Side-chain substitutions in a minibinder against a protein adenylyltransferase

The target is a protein adenylyltransferase, with the sequence: MRTDTDIYDIIIRKRHEILSLAERRGAKNVRIFGSVARKEAGPDSDIDLLIDLDPDRSLLDLGGLAMDLSQLLDHPVDVVTEAGLRERIRARILSEARAL

The starting minibinder has the sequence: HPPTREELRRRLKLMREAYQEVEREHEEILSEARELAAKLPQETKLILATEFWSVLIGEILEAAAQGKTKEELVQVVLAVIQKFIDIVKGILA

Backbone model:
Amino acid sequence: MRTDTDIYDIIIRKRHEILSLAERRGAKNVRIFGSVARKEAGPDSDIDLLIDLDPDRSLLDLGGLAMDLSQLLDHPVDVVTEAGLRERIRARILSEARAL
Amino acid sequence: HPPTREELRRRLKLMREAYQEVEREHEEILSEARELAAKLPQETKLILATEFWSVLIGEILEAAAQGKTKEELVQVVLAVIQKFIDIVKGILA
Repeated sequence: MRTDTDIYDIIIRKRHEILSLAERRGAKNVRIFGSVARKEAGPDSDIDLLIDLDPDRSLLDLGGLAMDLSQLLDHPVDVVTEAGLRERIRARILSEARAL
Repeated sequence: HPPTREELRRRLKLMREAYQEVEREHEEILSEARELAAKLPQETKLILATEFWSVLIGEILEAAAQGKTKEELVQVVLAVIQKFIDIVKGILA
């Protein structure tokens, strides 16, 4: 409402920029999950992105992407891979994930 | 008390600038971290990467909230990277 709490709309509006940044860092298959994907995000919610990282990229590329996206979106962004998801929650997150 | 949107944007910009300075001026520690991480099994590497970035982002944003300068944030980044290096060395030992 008053705080541009529609984080989902911000993400959709900047979709192409998000995908371009991801590609430069070797990230593909960009999906959102968590409270944003469930339309439950408040102003304090992180933006959670699930990606596939090219095999020749490193953890530093994940961090660089998170930093780039946080600046782009003016919001904290977490970037994870499927392997980085704890086993207990992996199936739930994959089921709620939404492709950009 | 949560920050205003302007204050959050300032902190995120400062965080990015500090990390970019580390990428630009501290190549040796980044290369060491990369080389050590490459010795880990892929799944372990990705799990640690996720935890590392969560910790780093949190510490930088907290330091920015405390009014730390960019130079001080660069030191926060370097310290967290060194902790990661030490953890990986312990695993590989």

Every structure and effect reported here comes from computational prediction, and none has been measured.

The starting design serves as the reference until a variant improves on it. The first variant changes binder L to N at position 8, in helix 1, and L to M at position 61, in helix 3. Both leucines graze target P76, and L8 also grazes target D74. In this variant, the predicted interaction is weakened. No reliable binding pose emerges, and the two effects cannot be separated.

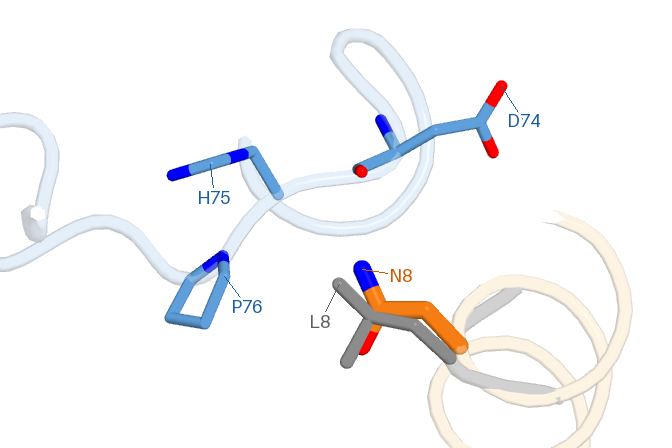
L to N at position 8, laid onto the earlier design's pose, with the old side chain gray, the new one orange, and target D74, H75 and P76 blue. The close-ups each come from a single predicted structure, whose polar contacts are dashed; the text goes by what most predictions agree on, which may be fewer bonds.

The next variant combines L to R at position 12 (helix 1) with T to S at position 50 (helix 3). The leucine rests against target S70, D74 and H75, and the threonine against target V80. The variant is predicted to be affinity-preserving. The arginine forms a salt bridge with target D74 and a hydrogen bond to its backbone, while the serine makes only glancing contacts and binder E51 loses its salt bridge to target R86. Gains and losses may cancel, and the reference is unchanged.

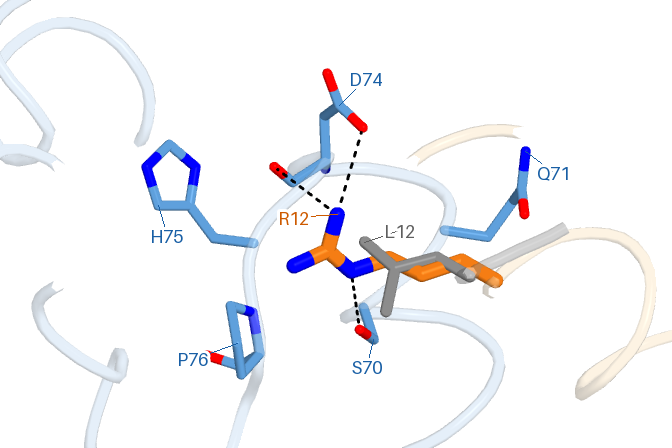
L to R at position 12, with target S70, D74, H75 and P76.

In helix 1, R to I at position 9 and Y to L at position 19 replace residues lying against target D74 and M67, respectively. This mutant is expected to bind less avidly than the reference. Its placement is uncertain, but losing either a positive charge beside aspartate or an aromatic ring against methionine could be responsible.

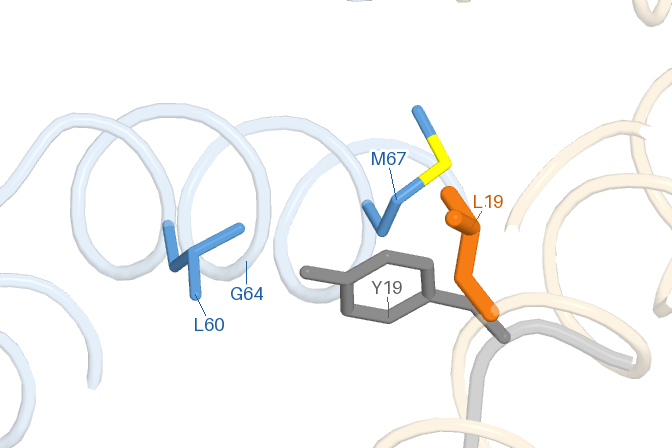
Y to L at position 19, with target L60, G64 and M67.

R to M at position 16 removes a helix 1 arginine that forms a salt bridge with target D68 and leans on target Q71. Here, predicted binding gets worse. No dependable pose results, and the likely cost is the charge pair, which neutral methionine cannot supply.

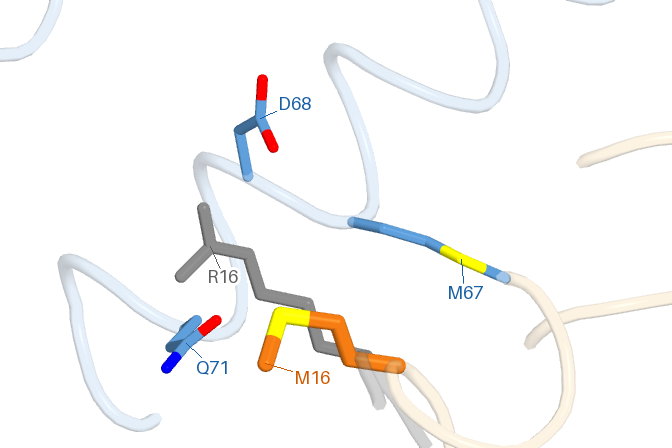
R to M at position 16, with target M67, D68 and Q71.

L to M at position 12 puts a longer, unbranched side chain where leucine meets target S70, D74 and H75. The modelled interaction is weakened. The complex is too uncertain for its contacts to explain why.

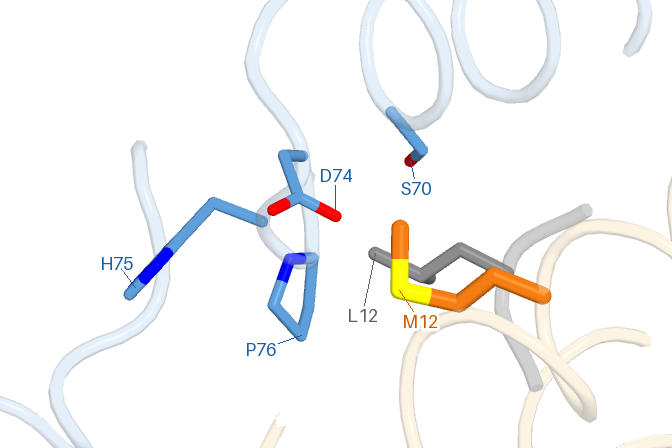
L to M at position 12, with target S70, D74, H75 and P76.

L to V at position 12 presents a shorter, branched side chain to the same target residues. This variant is computed to be affinity-enhancing and becomes the reference. Valine keeps the leucine's contacts and adds target P76. Binder P2 and L61 now settle against target P43 and P76, respectively, although binder E23 loses its salt bridge to target R25. A compact residue may let helix 1 sit closer to the target loop.

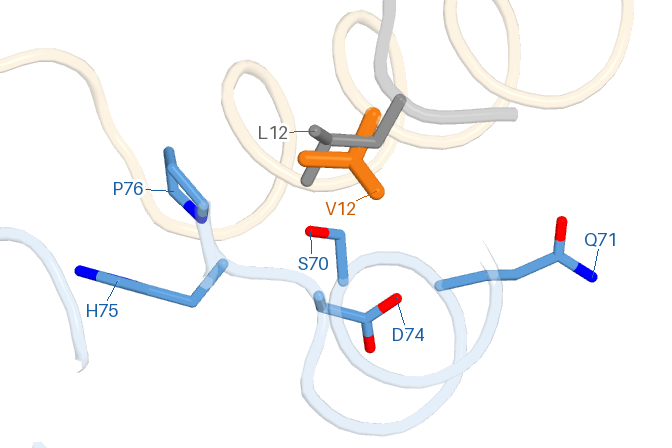
L to V at position 12, with target S70, D74, H75 and P76.

R to K at position 9 is paired with E to W at position 51 (helix 3). The arginine contacts target D74, and the glutamate forms a salt bridge with target R86. The mutant is expected to bind less avidly than the reference. Lysine retains the contact, whereas tryptophan finds no stable partner. The lost salt bridge is a plausible cause, though the pairing cannot establish it.

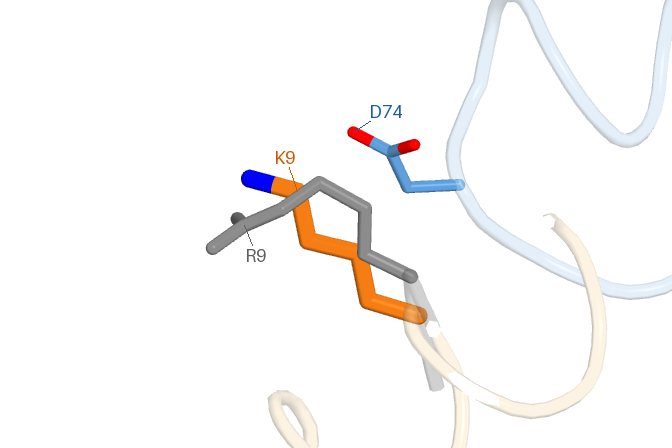
R to K at position 9, with target D74.

L to V at position 8 and L to T at position 46 (helix 3) replace one leucine that brushes target P43, D74 and H75 and another that rests on target A83. With this pair, predicted binding gets much worse. The binder has no well-defined pose, perhaps because shorter side chains bury less nonpolar surface.

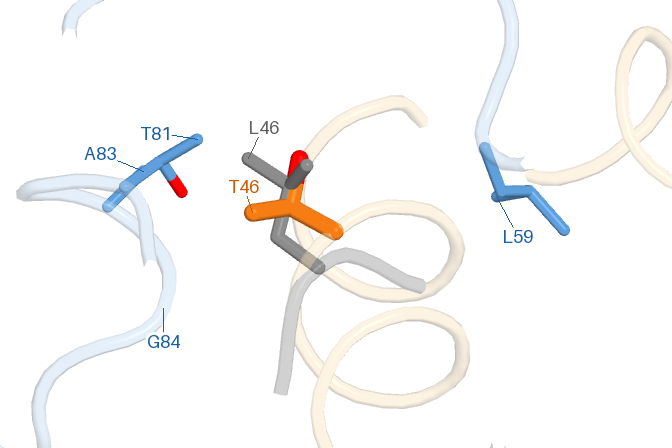
L to T at position 46, with target L59, T81, A83 and G84.

R to L at position 9 changes only the arginine beside target D74. The computed interaction is greatly weakened, with no reliable placement. Together with the isoleucine variant, this suggests that a hydrocarbon side chain is poorly suited to this acidic neighbour.

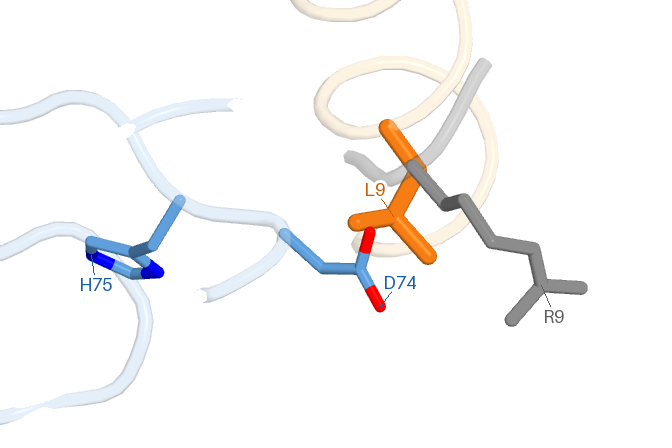
R to L at position 9, with target D74 and H75.

In helix 3, I to Y at position 47 accompanies E to A at position 51. The isoleucine lies against target G84 and R86, and the glutamate pairs with that same arginine. The variant is predicted to be strongly affinity-lowering. Its pose is unresolved, and the bulky ring, the missing charge or both could contribute.

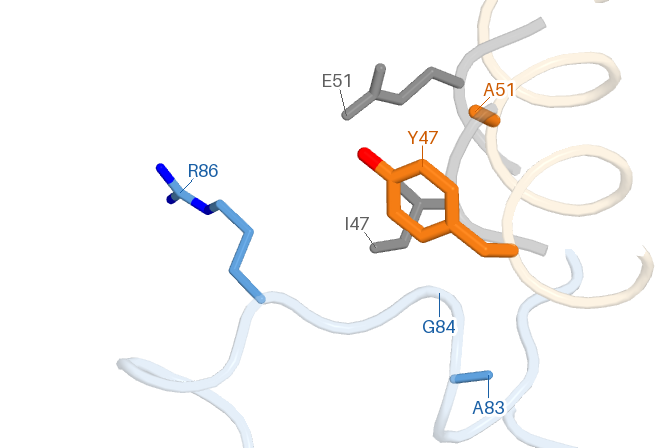
I to Y at position 47 and E to A at position 51, with target A83, G84 and R86.

L to F at position 8 comes with K to R at position 45 (helix 3). The leucine skims target P43, D74 and H75, while the lysine lies along target L59. This mutant is expected to bind far less avidly than the reference. Both replacements are larger, but without a trustworthy pose, crowding remains conjecture.

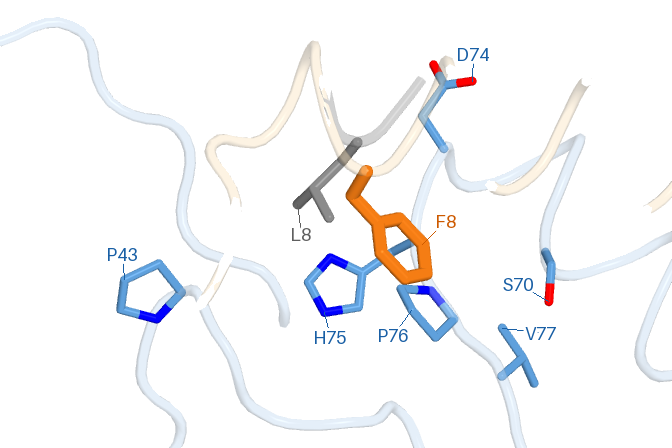
L to F at position 8, laid onto the earlier design's pose, with target P43, D74, H75 and P76.

R to Q at position 5 (helix 1) is combined with E to I at position 43 (helix 3). The arginine donates a hydrogen bond to the backbone of target D74, and the glutamate lightly touches target A83 and R90. Here, modelled binding gets much worse. No clear pose is found, and the loss of either polar contact might matter.

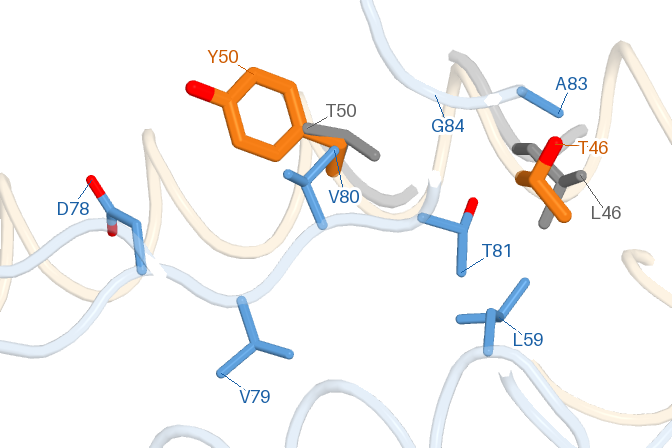
R to Q at position 5, with target P43, L73, D74 and H75.

A to L at position 33 (helix 2) and S to R at position 54 (helix 3) enlarge two small residues. The alanine has no persistent target contact, and the serine only just reaches target D78. The predicted interaction is strengthened, and both substitutions join V12 in the reference. The leucine meets target L59, and the arginine forms a salt bridge with target D78. Each suits its partner's chemistry, so either or both may account for the gain.

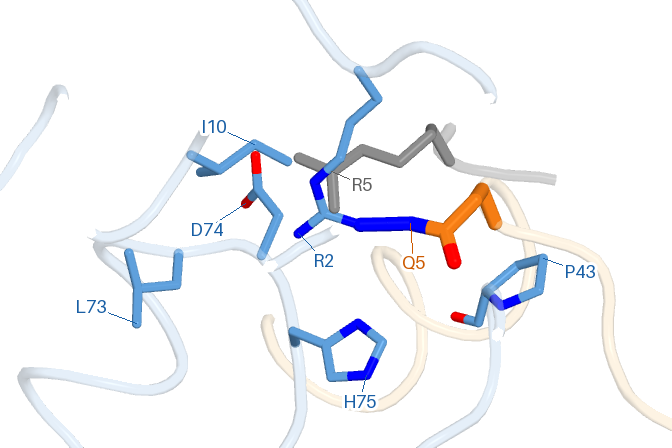

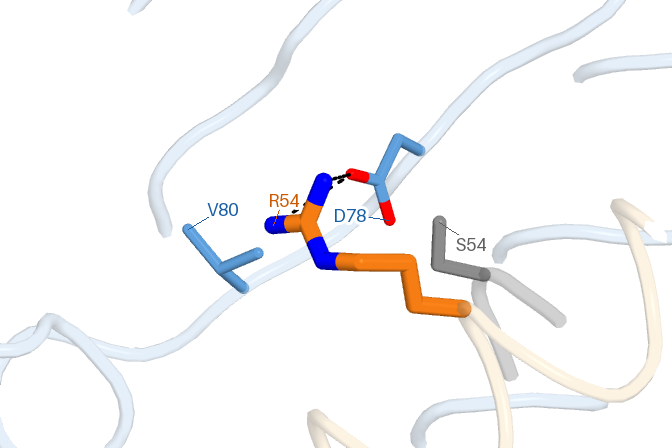

S to R at position 54, with target D78 and V80.

P to V at position 2, in the binder's opening loop, is paired with L to F at position 8. The proline contacts target D44, and the leucine grazes target P43 and D74 through P76. The variant is computed to be strongly affinity-lowering. Valine keeps the proline's contact, and phenylalanine presses against target D74 through P76. Contacts shift elsewhere, with some gained, but binder V12 loses target H75 and binder R34 loses target L60. The ring may displace the binder, although it is never tested alone.

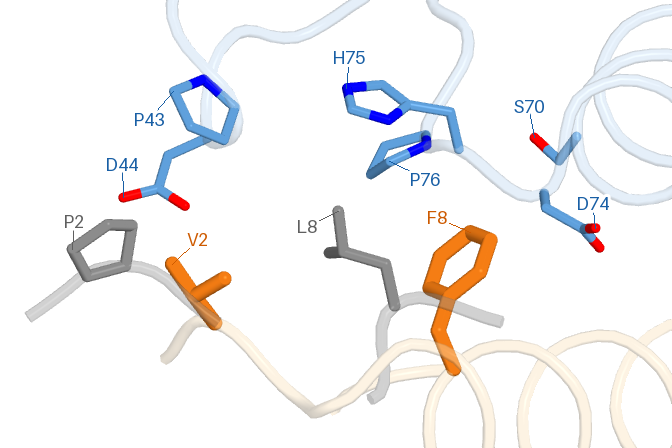
L to F at position 8 and P to V at position 2, with target P43, D44, D74, H75 and P76.

W to A at position 53 removes a helix 3 tryptophan that hydrogen-bonds to the backbone of target L59 and contacts target L60, L62, G63 and M67. The mutant is expected to bind far more avidly than the reference, which it replaces. Alanine touches only target L62, but binder Y19 now reaches target G63 and hydrogen-bonds to the backbone of target L60, and binder V12 gains contact with target D74. Binder P2, R16 and R34 give up some interactions. Despite its many contacts, the tryptophan probably holds the helices too far from the target.

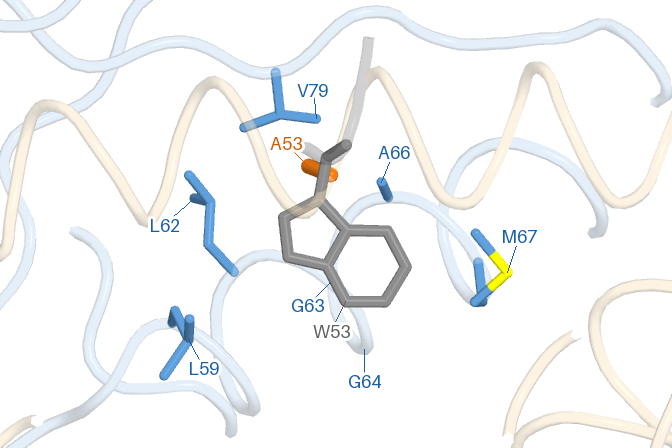
W to A at position 53, with target L59, L62, G63 and M67.

The best design overall carries V12, L33, A53 and R54, and is predicted to bind far better than the start. Its sequence is: HPPTREELRRRVKLMREAYQEVEREHEEILSELRELAAKLPQETKLILATEFARVLIGEILEAAAQGKTKEELVQVVLAVIQKFIDIVKGILA

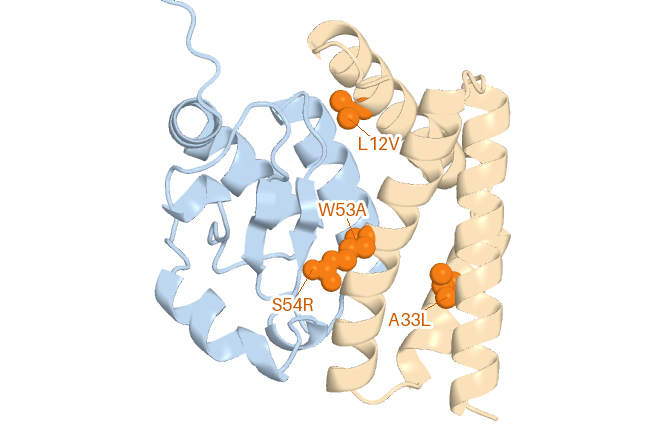
The final complex, with the target pale blue, the binder pale orange, and side chains that differ from the start as orange spheres.

The predictions favor a close-fitting nonpolar face against the target helix spanning L59 to M67. Binder L30, L33, F52 and F84 cover its leucines, while M15, Y19, L56 and I57 surround its methionine, and position 53 does much better as alanine than as tryptophan. At the target's D74 to P76 loop, the preference is for compact valine at binder position 12, with leucine retained at 8. Binder L46, I47 and T50 engage the target between V80 and G84.

Around this core, the predictions favor complementary charges, with binder arginines at 9, 16 and 54 facing target D74, D68 and D78, respectively. They argue against nonpolar replacements at 9 and 16, methionine at 12 and bulk at 53. Changes at binder positions 8, 46 and 51 also appear best avoided, although that evidence comes only from paired substitutions.